The binder covers a mostly helical surface of a HEAT repeat domain-containing protein from Asticcacaulis sp. AC402. Exposed aliphatic and aromatic side chains offer places to pack, and acidic and polar groups lie among them. All structures and outcomes described here come from computation, not from experiment.

Target sequence: MSKEDAIRIVQIYAEGHAEALSVEEEIRLGNDLFNNLKSIEDIVPMLVSGFETAEWRACYIVSESDEIACHVFPYIIPLIRSKRPSIRNIACECYRWCANSGVHVAEVIKCLEDPERSVRLCAVIALSGIHVQLIQDAIVSLRIEGKVELAHTVEIIVVGDLPFRELNFETVKLESRLKKLCYYVLAVRAGVRDGELIQFVKTLDEPDLLFFHRR

Starting binder, a 66-residue miniprotein: SFDEIEEVLSKLSKSQLYKLLIYFIHRLKFYEDMYGDDGKEEIEKLEEIIDIIFDVLDRKDEEEEE

Folding the sequences together gives this model.
């Protein structure tokens, strides 16, 4: 009954028919899929379809589901390297939820240097919540890949022993974009919230973070 | 129409709206980069959708403050 309805909707997406839908039609179809989905594995054809709307909607469903949805994470793994920034972005959201190795988290860390602001911000959000042991494992993976400077930066700022309260704000505001994004991650992981976080973002004066916090 | 789009978007949570906002910002940039003037109609449509999402988010923020 509802499983058959979900499979039919998946076929519409996976065959590329959702690419031409209006905004309201796509949202309704995507909500119908989510409400009727009995097994997360049924969306796999969308994840491997190559169609932007299908891939995005499938990743979105995983990102809005409980951790059981991470069973399809192997099909999401390559999407973090998609040529489409919309797909890299939503895949990065899925990595935040589903990553379970240093290799996975190393891909998120590399997104801190993505040419698209929204992908960089997704990596910031993801790293603010990823278990610190996975970040430490990712630093090892990054060094093996030859990403030594990126690994060092994350190691010193995000994983290091420097407390947020001991930061020299005059020095921090002069740093690179990458380092400022890492300092933001440090602040969030240290529990900085609300007005104090907003004041820190103003101190950093990083356009990515100012954009993010206007919303 | 845009009124129908606003109605559908108004029913979504702020989390859902934020994900859609980012999605449409990326689609807008893709169309600008790939099509330029040939994509003008789609670019204008996407710009309006993005504006509507911001308006809906602002309304939800105001409702939470009350």
């Amino acid at each position: 009954m509802s499983k058959e309805d979900a499979i039919r909707i998946v076929q519409i997406y996976a065959e590329g028919h959702a690419e031409a839908l209006s905004v309201e039609e796509e949202i309704r179809l995507g909500n119908d899929l989510f409400n009727n989905l009995k097994s997360i594995e049924d969306i796999v054809p969308m994840l491997v379809s190559g169609f932007e709307t299908a891939e995005w909607r499938a990743c979105y469903i995983v990102s809005e589901s409980d951790e059981i949805a991470c069973h399809v994470f192997p099909y999401i793994i390559p999407l973090i390297r998609s040529k489409r920034p919309s797909i890299r972005n939503i895949a990065c959201e899925c990595y935040r939820w589903c990553a379970n190795s240093g290799v996975h988290v190393a891909e998120v860390i590399k997104c801190l240097e993505d040419p698209e602001r929204s992908v960089r911000l997704c990596a910031v959000i993801a790293l603010s919540g990823i278990h610190v042991q996975l970040i430490q494992d990712a630093i090892v993976s990054l060094r093996i890949e030859g990403k030594v400077e990126l690994a060092h930066t994350v190691e010193i700022i995000v994983v290091g022993d420097l407390p947020f309260r001991e930061l020299n704000f005059e020095t921090v505001k002069l740093e690179s974009r990458l380092k400022k994004l890492c300092y933001y991650v440090l602040a969030v992981r240290a529990g900085v919230r609300d007005g104090e976080l907003i004041q820190f973002v103003k101190t950093l004066d990083e356009p990515d973070l100012l954009f993010f916090h206007r919303r | 129409s845009f009124d129908e789009i606003e109605e559908v978007l108004s029913k979504l949570s702020k989390s859902q709206l934020y994900k859609l906002l980012i999605y449409f910002i990326h689609r807008l940039k893709f169309y600008e980069d790939m099509y330029g003037d040939d994509g003008k109609e789609e670019i204008e449509k996407l710009e309006e959708i993005i504006d509507i999402i911001f308006d809906v988010l602002d309304r939800k923020d105001e409702e939470e403050e009350e």

At the outset, the binder's first helix lies against target Val23, Glu24 and Ile27. Its second runs past target Trp56, Tyr60 and Glu64 toward Ser118, and its third reaches target Arg215. Each variant is made from the working design, the best so far, and compared with it.

## Variant 1: Gln16Met

Gln16Met, in the binder's second helix, is predicted to be severely damaging. Gln16 packs against target Tyr60 and hydrogen bonds to it. Methionine has similar reach but no amide, so losing that bond may matter in this design. The variant has no reliable pose to confirm this.

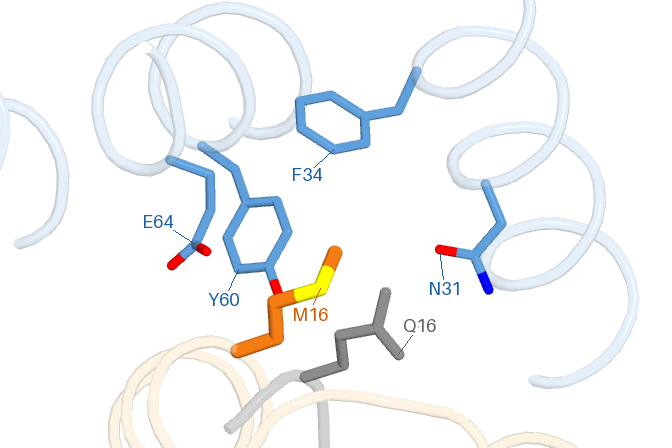
Gln16Met near target Asn31, Phe34, Tyr60 and Glu64, with the old side chain gray, the new one orange and target residues blue. Throughout, dashed lines are the polar contacts of just the one model drawn; the text counts only contacts that most of the models share.

## Variant 2: Gln16Met and Phe54Leu

Pairing Gln16Met with Phe54Leu, in the third helix, makes predicted affinity far lower. Phe54 originally rests on target Arg215, and the model cannot place the variant with confidence. Since Gln16Met alone does similar harm, little can be learned about the leucine.

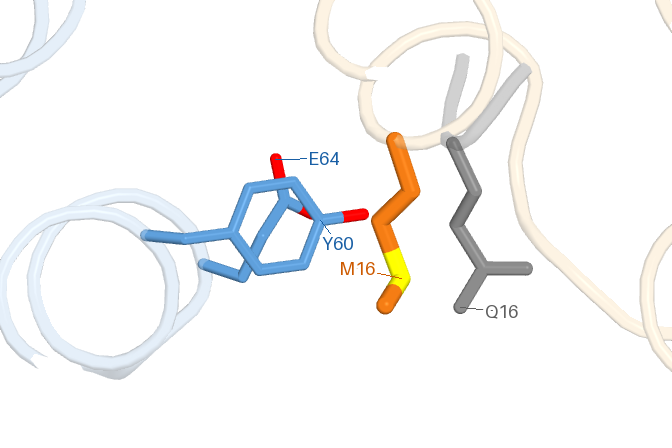
Gln16Met beside target Tyr60 and Glu64.

## Variant 3: Phe2Leu

Phe2Leu, near the start of the first helix, is predicted to be tolerated. Neither side chain touches the target consistently. Binder Asp61 loses its salt bridge to target Arg215 at no apparent cost. The starting binder remains the working design.

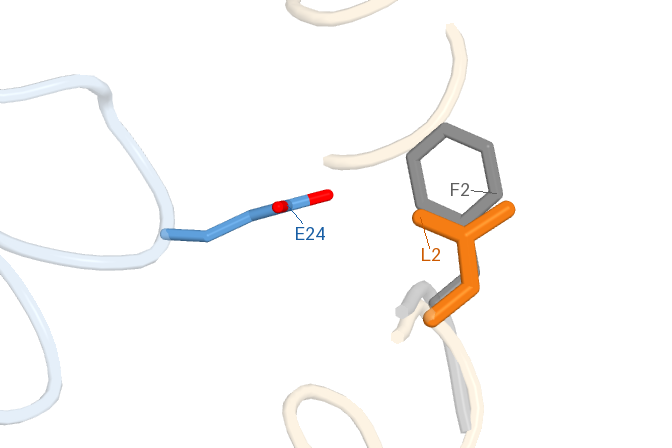
Phe2Leu near target Glu24, with the old binder overlaid on the new pose.

## Variant 4: His26Asn

The calculation favors His26Asn, in the second helix. Histidine packs against target Pro85, Ser86, Asn89 and Ser118 and hydrogen bonds to Ser118. Asparagine keeps that bond but packs only on Pro85 and Ser86.

Elsewhere, binder Glu7 gains a salt bridge to target Arg28, while binder Glu4 and Val8 gain packing on target Glu24 and Arg28, respectively. A smaller polar side chain may let the whole binder settle better. His26Asn joins the working design.

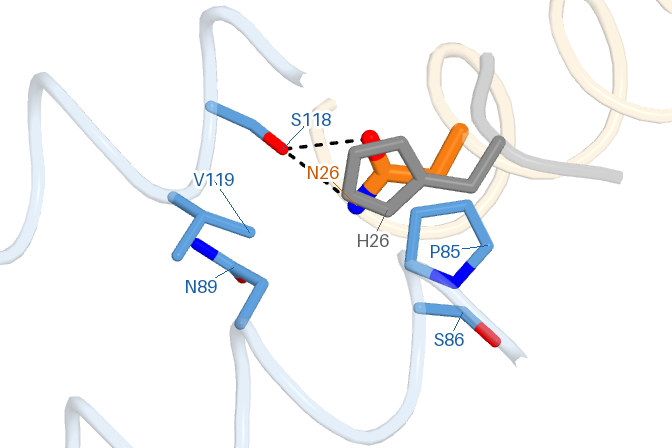
His26Asn among target Pro85, Ser86, Asn89 and Ser118.

## Variant 5: Leu12Lys

With Leu12Lys, in the loop after the first helix, the binder is far less likely to bind, by the model. Leucine only grazes target Ile27 and Asn31, and the variant finds no dependable pose. Such faint contacts do not explain so large a drop. Leucine stays.

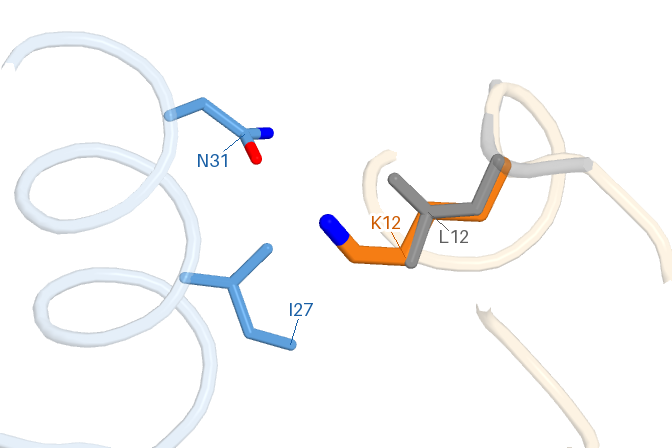
Leu12Lys near target Ile27 and Asn31, with the variant overlaid on the earlier design's pose.

## Variant 6: Val8Ile

Val8Ile, in the first helix, is predicted to be advantageous. Valine packs on target Glu24, Ile27 and Arg28, whereas the slightly longer isoleucine meets Asn31.

Neighboring contacts shift too. Binder Phe2 packs on target Glu24, and binder Ile5 trades target Val23 for Ile27. Binder Glu4 leaves the like charge of target Glu24 for a salt bridge with Arg28. The benefit plausibly comes from this reseating of the helix, and Val8Ile is carried forward.

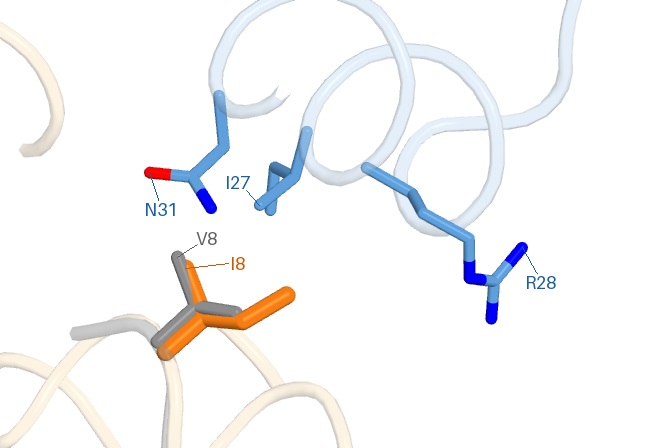
Val8Ile beside target Ile27, Arg28 and Asn31, with the old binder overlaid on the new pose.

## Variant 7: Lys29Ala

Predicted affinity is much lower with Lys29Ala, in the second helix. Neither residue holds a steady target contact here, so the contacts give no direct explanation. Lys29 does pair with target Glu116 in the starting complex, and its positive charge may help even without a persistent bridge. The lysine is retained.

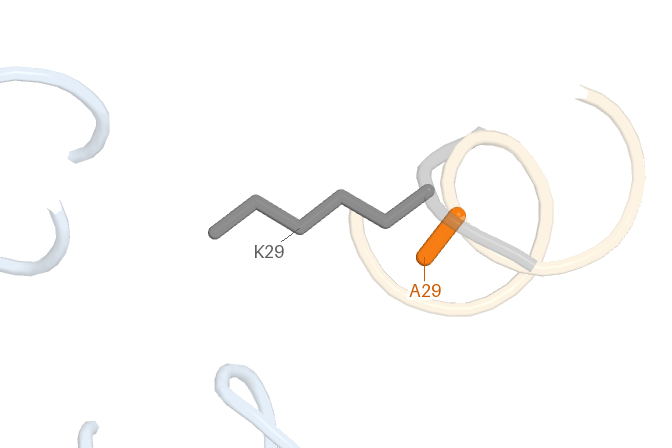
Lys29Ala, with the old binder overlaid on the new pose and no target residue near enough to draw.

## Variant 8: Phe2Asn

Phe2Asn leaves predicted affinity essentially unchanged. The ring packs on target Glu24, which the small, polar asparagine merely brushes, and binder Ile8 gains packing on target Arg28. This end of the first helix seems not to need an aromatic group, though with no gain the working design keeps Phe2.

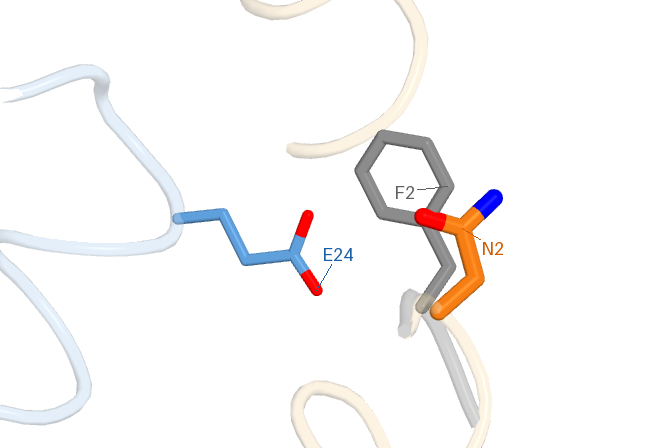
Phe2Asn next to target Glu24.

## Variant 9: Phe54Gln and Leu57Tyr

The third-helix mutations Phe54Gln and Leu57Tyr are together predicted to be tolerated. Phe54 packs on target Arg215 and Leu57 skims it, but neither replacement keeps a steady contact. Meanwhile, binder Lys29 regains its bridge to target Glu116. Packing on Arg215, at the very end of the target chain, appears dispensable. Neither mutation is adopted.

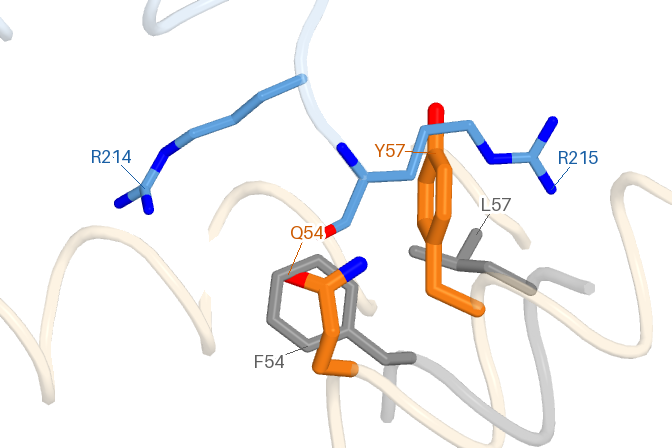
Phe54Gln and Leu57Tyr near target Arg214 and Arg215.

## Variant 10: Ile5Ser and Glu42Lys

Combining Ile5Ser in the first helix with Glu42Lys in the third makes the binder more likely to bind, by the model. Ile5 packs on target Glu24 and Ile27, which serine scarcely reaches. Glu42 hydrogen bonds to the backbone of target Val23, while lysine has no steady partner.

Both positions lose contact, but binder Phe2 gains packing on target Val23, and binder Ile8 on target Ile27 and Arg28. Serine may make room for its neighbors, and lysine may suit the acidic surroundings. The credit cannot be divided, and both enter the working design.

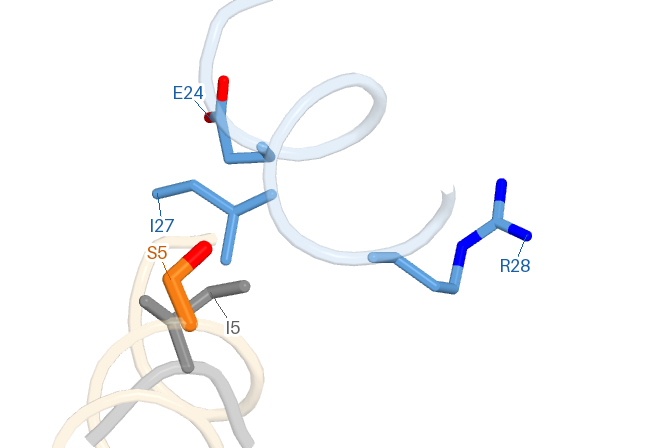
Ile5Ser facing target Glu24, Ile27 and Arg28.

## Variant 11: Phe2Leu and Leu12Lys

The calculation is indifferent to Phe2Leu combined with Leu12Lys. At position 2, packing on target Val23 and Glu24 gives way to a backbone hydrogen bond with Glu24. In the loop, leucine's light touch on target Asn31 and Tyr60 becomes a hydrogen bond from lysine to Asn31. The heavy penalty of variant 5 is absent, but nothing is gained and the pair is set aside.

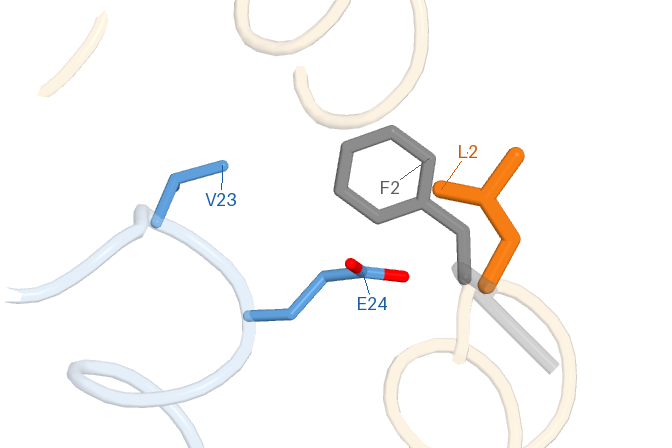
Phe2Leu beside target Val23 and Glu24.

## Variant 12: Ser5Met

Ser5Met is disfavored by the calculation. Methionine packs on target Glu24 and Ile27, where serine hardly touches. However, binder Phe2 loses its packing on target Val23 and Glu24, and binder Ile8 loses target Ile27. As with the earlier isoleucine, a bulky residue here seems to make contacts at its neighbors' expense. Serine stays.

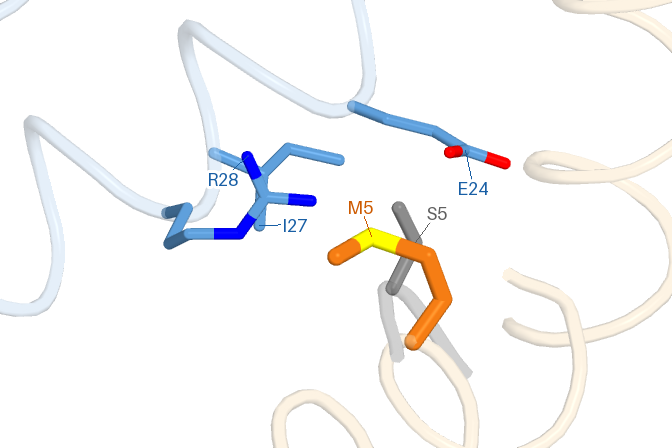
Ser5Met against target Glu24, Ile27 and Arg28.

## Variant 13: Ile22Asp and Tyr23Phe

Predicted affinity holds about level with Ile22Asp and Tyr23Phe, both in the second helix. Aspartate hydrogen bonds to target Asn89 and Ser118, which isoleucine only grazes. Phenylalanine, lacking tyrosine's hydroxyl, gives up the hydrogen bond to target Glu26 but keeps packing on Trp56 and adds Glu52 and Ser86.

Binder Arg27 also switches its salt bridge from target Glu26 to Glu52. One polar network seems to replace another of similar value, and the working design is unchanged.

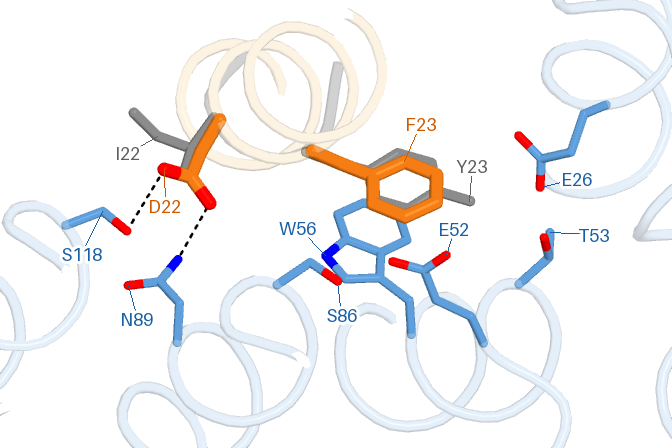
Ile22Asp and Tyr23Phe among target Glu26, Glu52, Trp56, Ser86, Asn89 and Ser118.

## Variant 14: Leu12Lys

On its own, Leu12Lys is now predicted to be tolerated. Lysine again hydrogen bonds to target Asn31, replacing leucine's slight contact with Asn31 and Tyr60. Phe2Leu is therefore not needed for this tolerance, and the mutations adopted since variant 5 probably account for it. With no advantage to lysine, Leu12 remains.

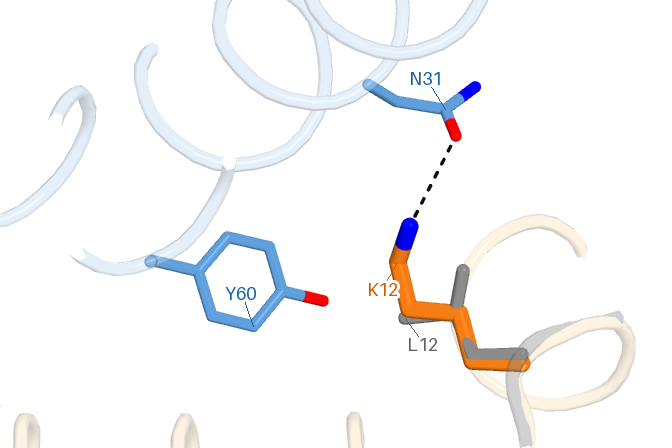
Leu12Lys near target Asn31 and Tyr60.

## Variant 15: Glu6Lys and Leu9Phe

Together, the first-helix mutations Glu6Lys and Leu9Phe are predicted to be damaging. Position 6 has no steady target contact either way, while Phe9 packs on target Ile27, which leucine barely reaches. Farther off, binder Tyr23 and Arg27 both let go of target Glu26. The larger ring may tilt the binder, but the charge reversal could also be responsible. Both are dropped.

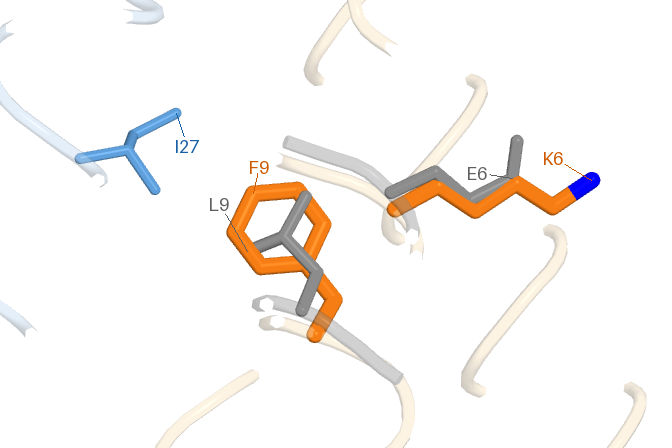
Glu6Lys and Leu9Phe, shown with target Ile27.

## Variant 16: Gln16Met

In this background, Gln16Met makes no appreciable difference to predicted affinity. Glutamine now packs on target Tyr60 and Glu64 without its original hydrogen bond. Methionine preserves that packing, reaches target Phe34 and adds a backbone hydrogen bond with Tyr60. Unlike in variant 1, there is no amide bond to the target to lose, which may explain the milder result. Gln16 is kept.

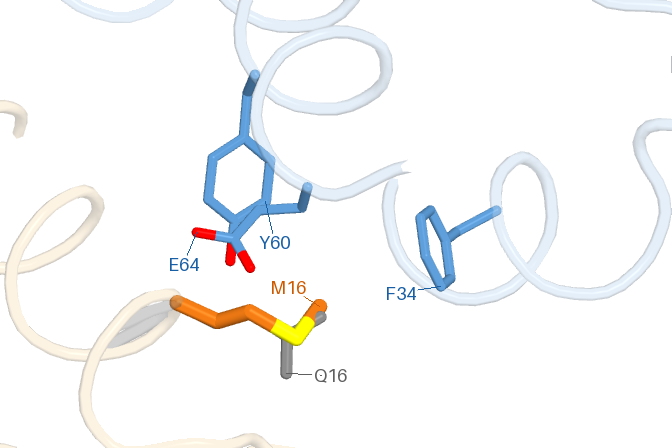
Gln16Met among target Phe34, Tyr60 and Glu64.

## The resulting design

The best design overall is variant 10, carrying Ile5Ser, Val8Ile, His26Asn and Glu42Lys. Its interface is modelled with confidence, and its predicted affinity is far higher than the starting binder's.

Final sequence: SFDESEEILSKLSKSQLYKLLIYFINRLKFYEDMYGDDGKEKIEKLEEIIDIIFDVLDRKDEEEEE

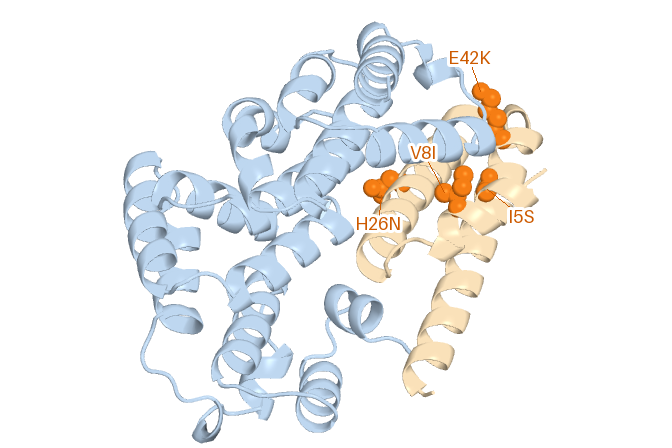
The whole final complex, with the target pale blue, the binder pale orange and the side chains that differ from the start as orange spheres.

## What this target wants

The predictions favor hydrophobic cover for target Val23, Ile27 and Trp56, supplied by binder Ile8, Leu20, Phe24, Ile49 and an aromatic ring at position 23. Around target Tyr60 and Glu64, binder Ser15 provides a hydrogen bond, Gln16 packs, and Lys19 combines long-chain packing with a salt bridge. Positive binder residues meet the other acidic groups: Arg27 pairs with target Glu26, Lys45 with Glu24 and Lys29 with Glu116. Many of these roles rest on the modelled structure alone, but replacing Lys29 with alanine is strongly disfavored.

The calculation prefers isoleucine to valine at binder position 8, asparagine to histidine at 26, and a small residue at 5, adopted alongside lysine at 42. Position 2 and the contacts with target Arg215 appear forgiving. The predictions argue against bulk at position 5 and against combining Glu6Lys with Leu9Phe. Lysine at 12 and methionine at 16 are harmful in early designs and merely neutral later, so each mutation needs judging in the design that will carry it.